The target was a type II toxin-antitoxin system HicA family toxin from a Bacillota bacterium.

Target sequence: MGEANRRDVESALHKKGFRRSNGSHRKFVFYTRGGKKTSVWTEISHGSSHRDLSEFILHKMADQCRLSYAQFRRLIECPMSREEYEGLLVQNGDVRE

Starting minibinder: MKTKLELMYEYWDLHNEAMKIKMALEDAGEDIDEILSSVDEDEREKVHDEFMDNPNPTIEELEESIAVEKRVLDALR

Predicted starting complex, target first:
């Protein structure tokens, strides 16, 4: 329960507005609905040894996404929409529209 | 002597700082590959992938990863 499948997390990030950056297989950068690249990013490894991301890594990914761990789980597991996430980032001053 | 958990936090702090600098340099149009030419790309990728994939690294593995990331930061700064 504290772990998450790597591919599921990657898929969720893509659906929520993250795009894989050029020149790196591991970095995902958030883009606003208007297509603006932001300074908000997170990372996922290739997963050569393990299929799941550990709870420790998920907490750190949450920090990179500017979320609490609970909010990050909501983002990845679908209750939080891309629109809600972008709104939180704007509200917190992490992103300008 | 640092605990394993303290070393894991240290690696993450170094790595996140390096990533922030890399993004700023990329946005400014700098060539990251040239700037980081003194630190082997395969070595940088290996230590990060091993950290991300291994839920229980050894002290020695963590110390190696930290050393590599410090070299990256030195090159970026």
């Amino acid at each position: 329960m504290g772990e998450a499948n790597r591919r599921d997390v990657e898929s969720a990030l893509h659906k929520k507005g993250f795009r894989r950056s050029n020149g790196s297989h591991r970095k995902f950068v958030f883009y606003t609905r208007g297509g603006k690249k932001t300074s908000v990013w997170t990372e996922i490894s290739h997963g050569s040894s393990h299929r799941d991301l550990s709870e420790f890594i998920l907490h750190k990914m949450a920090d990179q996404c500017r979320l609490s761990y609970a909010q990050f789980r909501r983002l990845i597991e679908c209750p939080m929409s891309r629109e809600e996430y972008e709104g939180l980032l704007v509200q917190n001053g992490d992103v300008r529209e | 002597m640092k605990t394993k958990l303290e070393l894991m936090y240290e690696y993450w702090d170094l790595h996140n700082e390096a990533m922030k600098i890399k993004m700023a340099l990329e946005d400014a149009g700098e060539d990251i590959d040239e700037i980081l030419s003194s630190v082997d790309e395969d070595e940088r990728e290996k230590v990060h992938d091993e950290f991300m994939d291994n839920p229980n690294p050894t002290i020695e593995e963590l110390e190696e990863s930290i050393a590599v990331e410090k070299r990256v930061l030195d090159a970026l700064r």

All structures and binding effects described here were inferred by computation, not measured.

## Step 1: N16E and D53P

The computed result for N16E with D53P was weaker binding than the starting design. Binder N16, on helix 1, had hydrogen-bonded to target Q64. Binder D53, on helix 3, had formed a salt bridge with target R6, a hydrogen bond to target S45 and a backbone hydrogen bond to target H50. Proline has neither a carboxylate nor a backbone NH, making it a plausible culprit, but the variant could not be placed reliably on the target and the two mutations could not be separated.

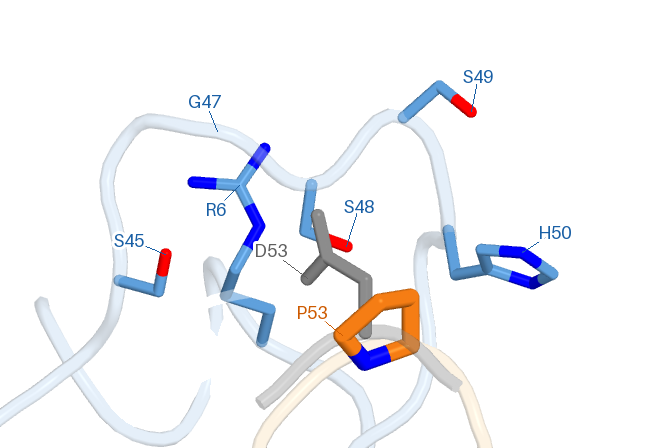
D53P with target R6, S45 and H50, showing the old side chain in gray, the new one in orange and target residues in blue. Here and below, any dashes link polar atoms that lie close in one sampled model; only those that persist from model to model count as bonds in the text.

## Step 2: M8V

The M8V variant was predicted to bind less strongly than the starting design. Binder M8, on helix 1, had rested against target F56. Valine is shorter and less comfortable in a helix, so it may have failed to reach the ring. That remained a guess, because the modelled complex was too uncertain to inspect.

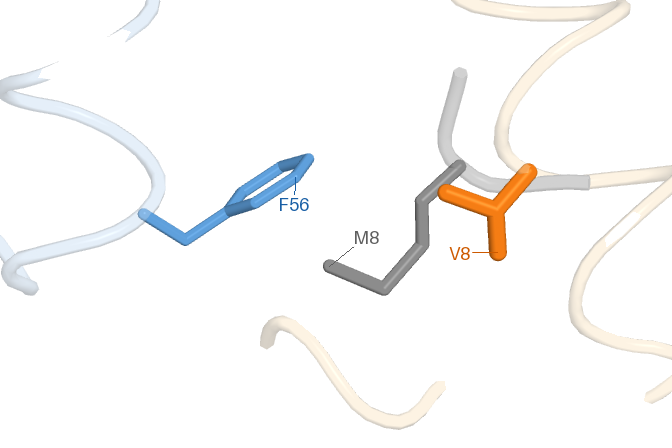
M8V beside target F56.

## Step 3: M8Y and M52F

With M8Y and M52F, the binder was expected to bind about as tightly as before. Both mutations exchanged a flexible methionine for an aromatic ring, M8 having faced target F56 and M52, on helix 3, target I44, S45 and I57. Rings could suit such largely nonpolar surfaces, but no trustworthy binding geometry emerged to show whether they fitted. The starting design remained the running best.

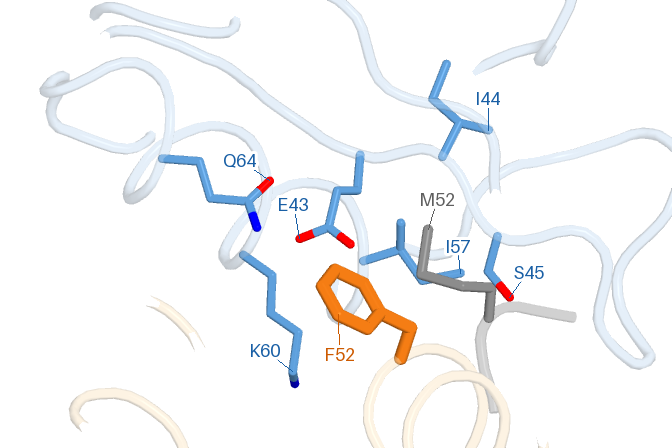
M52F with target I44, S45 and I57.

## Step 4: D49E

For D49E, computed binding was essentially unaltered. Binder D49, on helix 3, had paired with target R26. The longer glutamate instead lay against target H46 and hydrogen-bonded to the backbone of H46 and G47, while the salt bridge from binder D27 to target K37 disappeared. The new loop contacts may simply have offset the lost ion pairs, and the mutation was not kept.

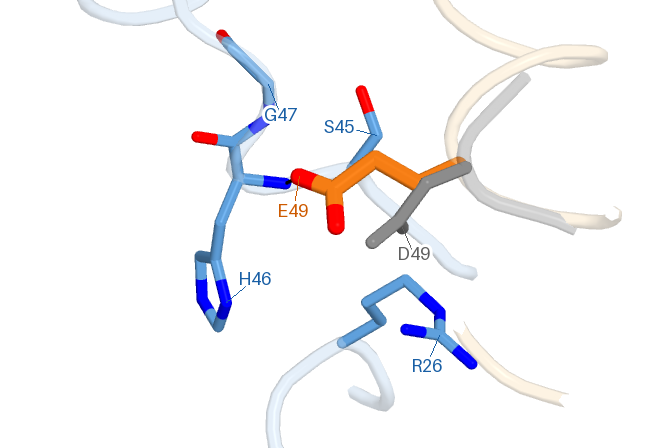
D49E with target R26, H46 and G47.

## Step 5: Y9H and E45S

The variant carrying Y9H and E45S was predicted to bind more strongly, and it became the running best. On helix 1, binder Y9 had only leaned on target K60, whereas histidine hydrogen-bonded to that lysine and packed against target F56. On helix 3, serine at binder position 45 replaced the glutamate's salt bridge to target R26 with a hydrogen bond. Elsewhere, binder M23 gained contact with target K27, and binder H48 lost its hydrogen bond to target E43.

Histidine's compact ring, able to serve an aromatic and a polar neighbour at once, offered an attractive explanation, but neither mutation was tested alone.

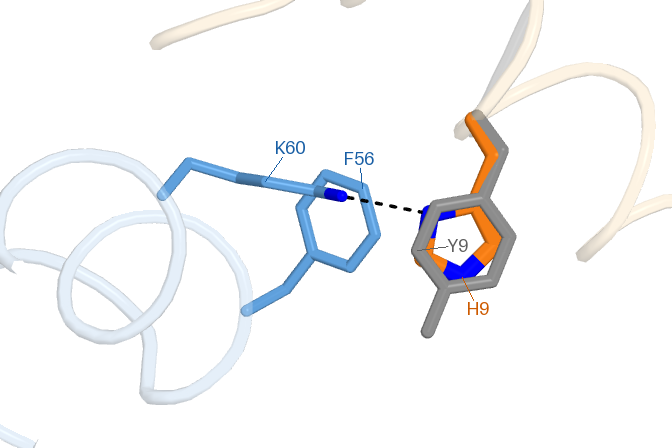
Y9H with target F56 and K60.

## Step 6: L5M and F51Y

With L5M and F51Y, the binder was expected to bind less tightly than the running best. Binder position 5, on helix 1, still touched target F56, and position 51, on helix 3, still touched target F56 and I57, so the contacts did not explain the decline. A tyrosine hydroxyl may have been unwelcome on this hydrophobic patch, or methionine may have packed less snugly than leucine. Both mutations were dropped.

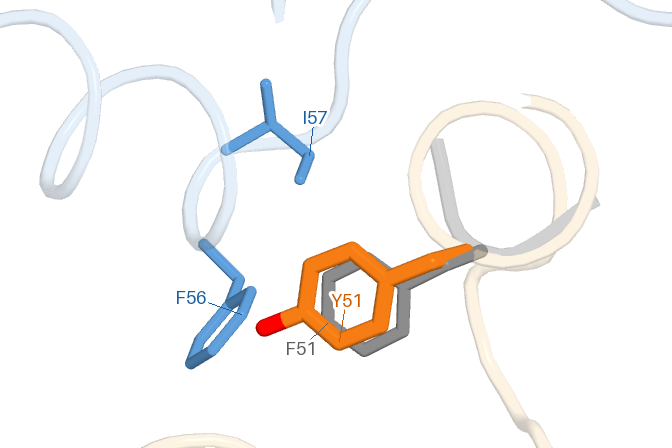
F51Y with target F56 and I57.

## Step 7: E26D and S45L

Computed binding for E26D with S45L was about the same as for the running best. Shortening binder E26, on helix 1, broke its salt bridge to target K27. Leucine at binder position 45 packed against target R26 where serine had made a hydrogen bond, and binder M19 lost contact with target E43. Unless opposing effects cancelled, neither polar interaction contributed much. The pair was not carried forward.

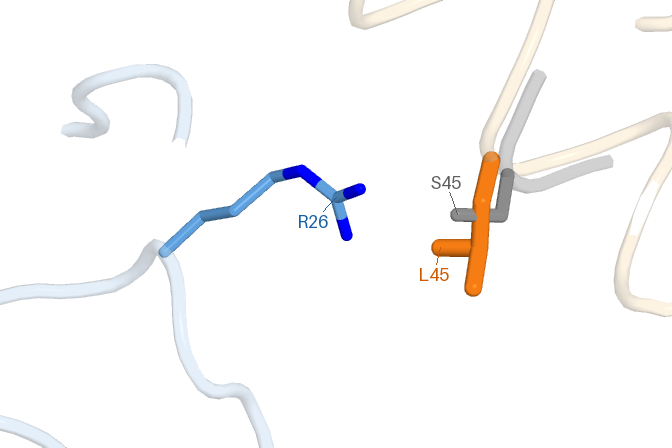
Binder S45L beside target R26.

## Step 8: M8W

The M8W variant was predicted to bind less strongly than the running best. Its position on the target was uncertain, so what replaced the methionine's contact with target F56 was unknown. Valine and tryptophan had now both given a predicted loss here, while tyrosine had come out level alongside M52F. Size alone seemed a poor explanation, and methionine may have suited the site because it could bend to fit. It stayed.

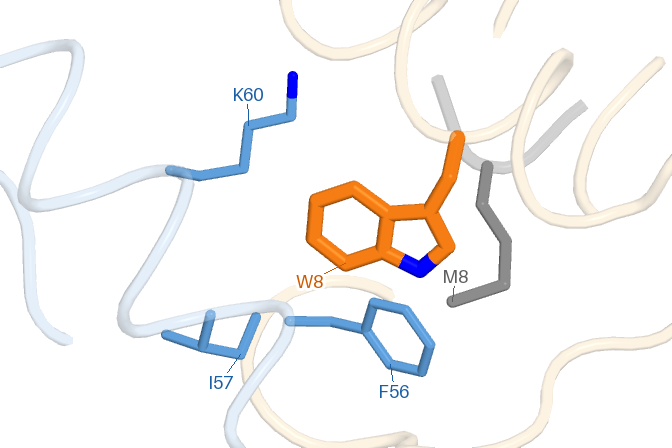
M8W with target F56, I57 and K60.

## Step 9: H48F

With H48F, the binder was expected to bind more tightly, and this became the running best. Binder H48, on helix 3, had lost its hydrogen bond to target E43 in step 5 and was by now only packing against target R26. Phenylalanine kept that contact and extended across target E43 and S45.

Although those residues are polar, their side-chain carbons and backbone offer surface for a ring to cover. The likely lesson was that a histidine no longer making hydrogen bonds to the target was better replaced by a larger, nonpolar ring.

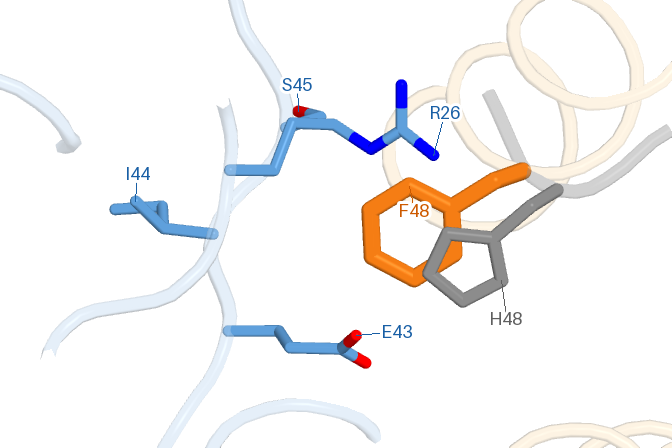
H48F with target R26, E43, I44 and S45.

## Step 10: D27L and M52R

The computation gave weaker binding for D27L with M52R, despite several new contacts. Binder D27, on helix 1, had only grazed target K37, while leucine lay against target K37, T38 and S39. Arginine at binder position 52 kept contact with target I44 and S45 and formed a salt bridge and a backbone hydrogen bond with target E43, but gave up target I57.

Binder W12 gained target F56 and I57, and binder D13 paired with target K60. Against that, binder M19 lost target E43, binder E26 lost target K27, and binder F48 lost target S45. Burying a charge in a nonpolar site may have cost more than the new bonds repaid, though D27L could have contributed. Neither was kept.

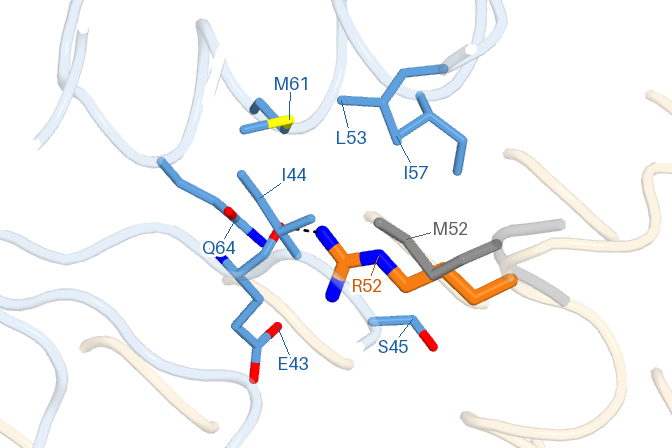
M52R with target E43, I44, S45 and I57.

## Step 11: K20L

The K20L variant was predicted to bind about as strongly as the running best. Binder K20, on helix 1, had just brushed target W41, and leucine packed properly against the indole. The chemistry was a sensible match, but the added contact was apparently too modest to matter by itself, and the mutation was not adopted at this step.

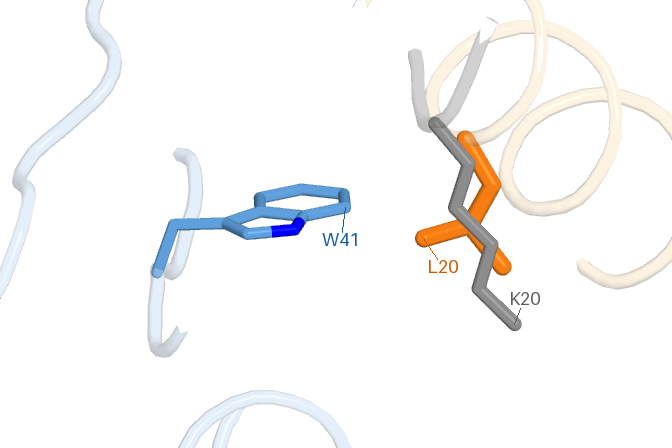
K20L beside target W41.

## Step 12: K20L and R44W

With K20L and R44W together, the binder was expected to bind far more tightly, and it became the running best. Binder L20 again lay on target W41. Binder R44, on helix 3, had made no lasting contact with the target, but tryptophan there packed against H25 in a target loop. Binder M19 also reached that histidine, while binder W12 gained target I57 and binder F48 gained target I44. The contact of binder M19 with target E43 and the salt bridge from binder E26 to target K27 were lost.

Since K20L alone had changed little, the comparison pointed to R44W, although it may have needed the leucine. A broad indole is well suited to covering a histidine ring, and it seemed to help neighbouring side chains settle onto the target too.

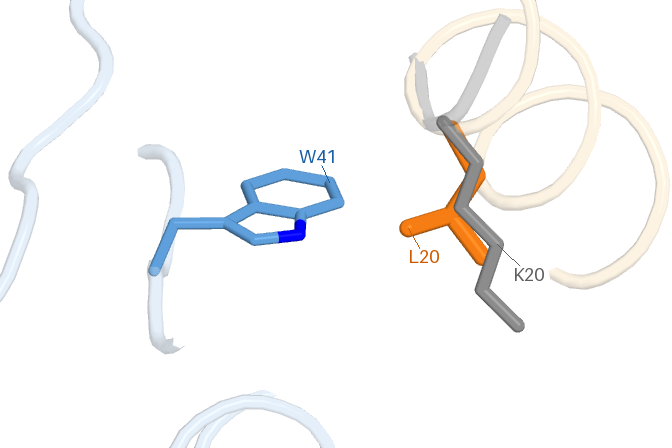
K20L, in the variant also carrying R44W, beside target W41.

## Step 13: W12M and F48N

Computed binding for W12M with F48N was much weaker than for the running best. Binder W12, on helix 1, had spanned target I57, K60 and Q64, whereas methionine touched only F56 and K60. Binder F48 had covered target E43, I44 and S45, but asparagine scarcely reached E43. Binder M52 also lost target L53. Removing an aromatic ring from each helix probably stripped away much of the buried surface, though the share of each was unknown. Both rings stayed.

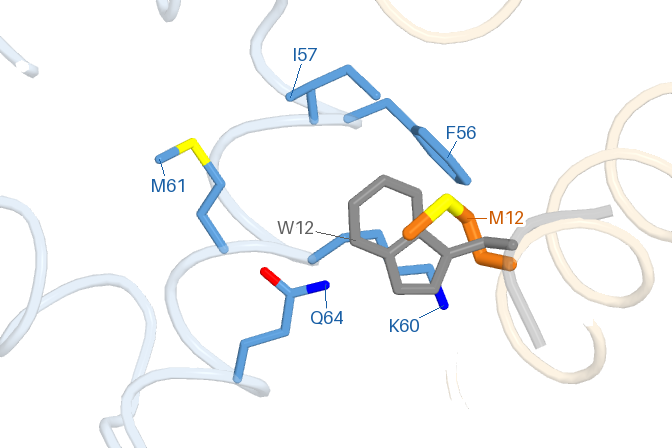
W12M with target F56, I57, K60 and Q64.

## Step 14: T58S

The T58S variant was predicted to bind about as strongly as the running best. Binder position 58 lay in a loop and had no persistent contact with the target as either threonine or serine. Binder D53 stopped packing against target R51, with no evident consequence. Removing a methyl group away from the interface offered little, and threonine was retained.

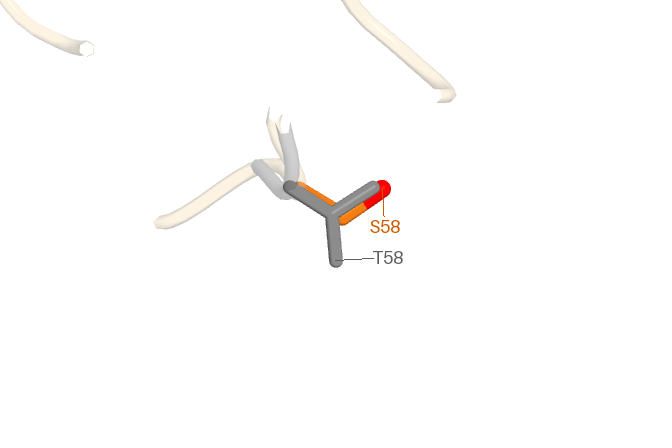
T58S, with no target residue close enough to be drawn.

## Step 15: D33P and E50N

With D33P and E50N, the binder was expected to bind about as tightly. Neither binder position 33, on helix 2, nor position 50, on helix 3, engaged the target before or after. Removing these negative charges seemed immaterial to the interface, and the running best stood.

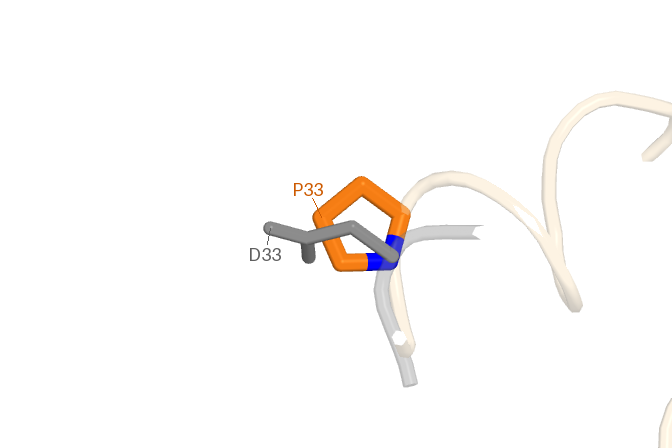
D33P, with no target residue near enough to show.

## Step 16: N16V

For N16V, computed binding was largely unchanged. Binder N16 had packed against target W41 and hydrogen-bonded to target Q64. Valine made only glancing contact with either, and binder W12 also lost Q64. The hydrogen bond therefore looked dispensable, perhaps because water could satisfy those polar groups nearly as well. This fitted the suspicion about D53P in step 1, without clearing a charged glutamate at position 16. Asparagine was retained.

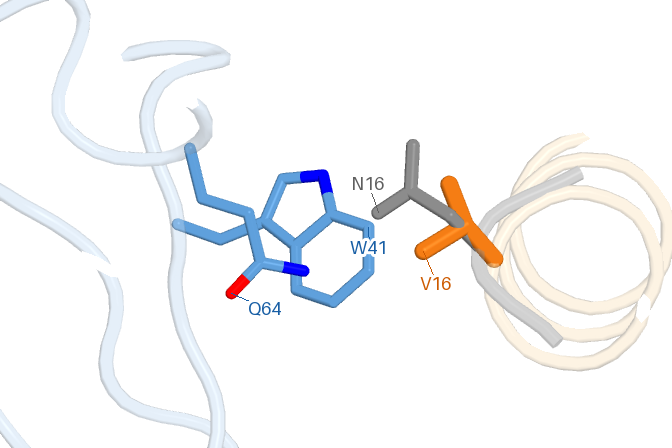
N16V with target W41 and Q64.

## Step 17: H9W and D53S

The variant with H9W and D53S was predicted to bind far less strongly. Tryptophan at binder position 9 still met target F56 but lacked histidine's hydrogen bond to target K60. Binder D53 had hydrogen-bonded to target S45, packed against target R51 and made a backbone hydrogen bond with it, while serine merely skimmed target S49. Binder N16 also lost target W41, binder F48 lost target I44, and binder D49 lost its hydrogen bond to the backbone of target H46.

Such scattered losses suggested that the interface had loosened as a whole. Either mutation could have been responsible, and both were discarded.

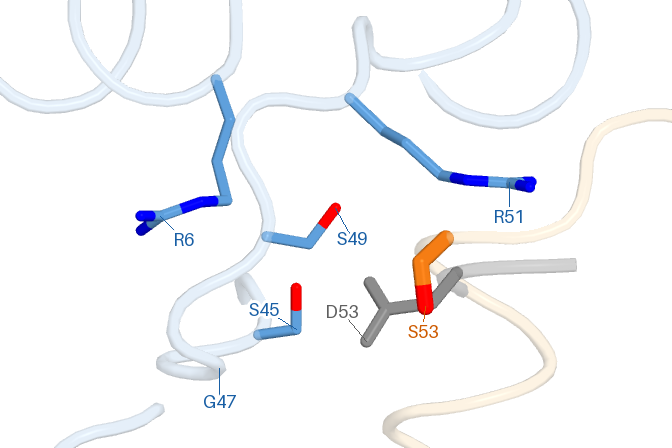
D53S with target S45, S49 and R51.

## Step 18: D33P

With D33P alone, the binder was expected to bind about as tightly as the running best. As in step 15, position 33 stayed clear of the target. Proline can disrupt a helix, but any effect on helix 2 apparently did not reach the binding face. It was not kept.

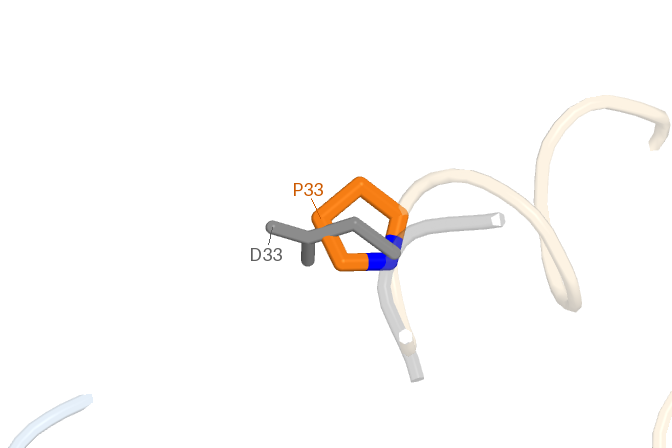
D33P alone, with no target residue within drawing distance.

## The final design and what the predictions favor

The best design overall came from step 12 and carried Y9H, K20L, R44W, E45S and H48F. It was predicted to bind far more strongly than the starting design, through a confidently modelled interface.

Final minibinder: MKTKLELMHEYWDLHNEAMLIKMALEDAGEDIDEILSSVDEDEWSKVFDEFMDNPNPTIEELEESIAVEKRVLDALR

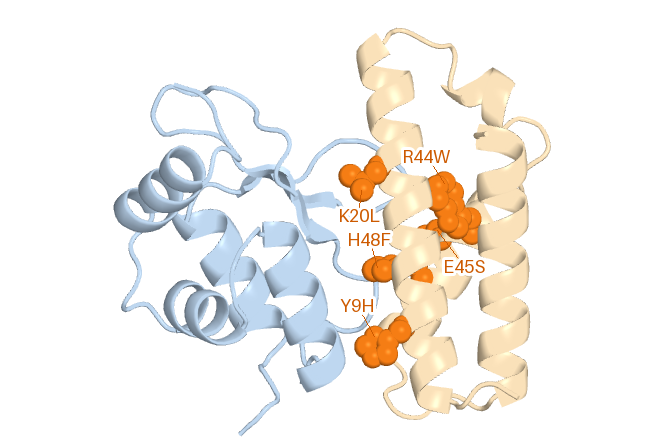
The whole final complex, with the target in pale blue, the binder in pale orange and side chains that differ from the start as orange spheres.

The predictions favored broad nonpolar packing from binder helices 1 and 3. The best evidence was for aromatic residues on helix 3, with tryptophan at position 44 against target H25 and phenylalanine at 48 over target E43, I44 and S45. Binder L5, M8, W12, F51 and M52 covered the hydrophobic patch around target F56 and I57, where flexible methionine was the safest choice at position 8. Binder M19, L20 and M23 gave target W41 aliphatic partners.

Among polar residues, the predictions favored keeping binder H9 beside target F56 and K60, and binder D53 beside target S45 and R51, though both judgments rested on paired mutations. Binder H15 and D49 added hydrogen bonds to target E43 and H46, while the bond from binder N16 to target Q64 and the peripheral salt bridges appeared expendable.

The predictions argued against valine or tryptophan at binder position 8. With less certainty, they also discouraged shrinking the rings at 12 and 48, adding a hydroxyl at 51 or a charge at 52, and replacing H9 or D53. Mutations that stayed out of contact with the target brought no predicted gain.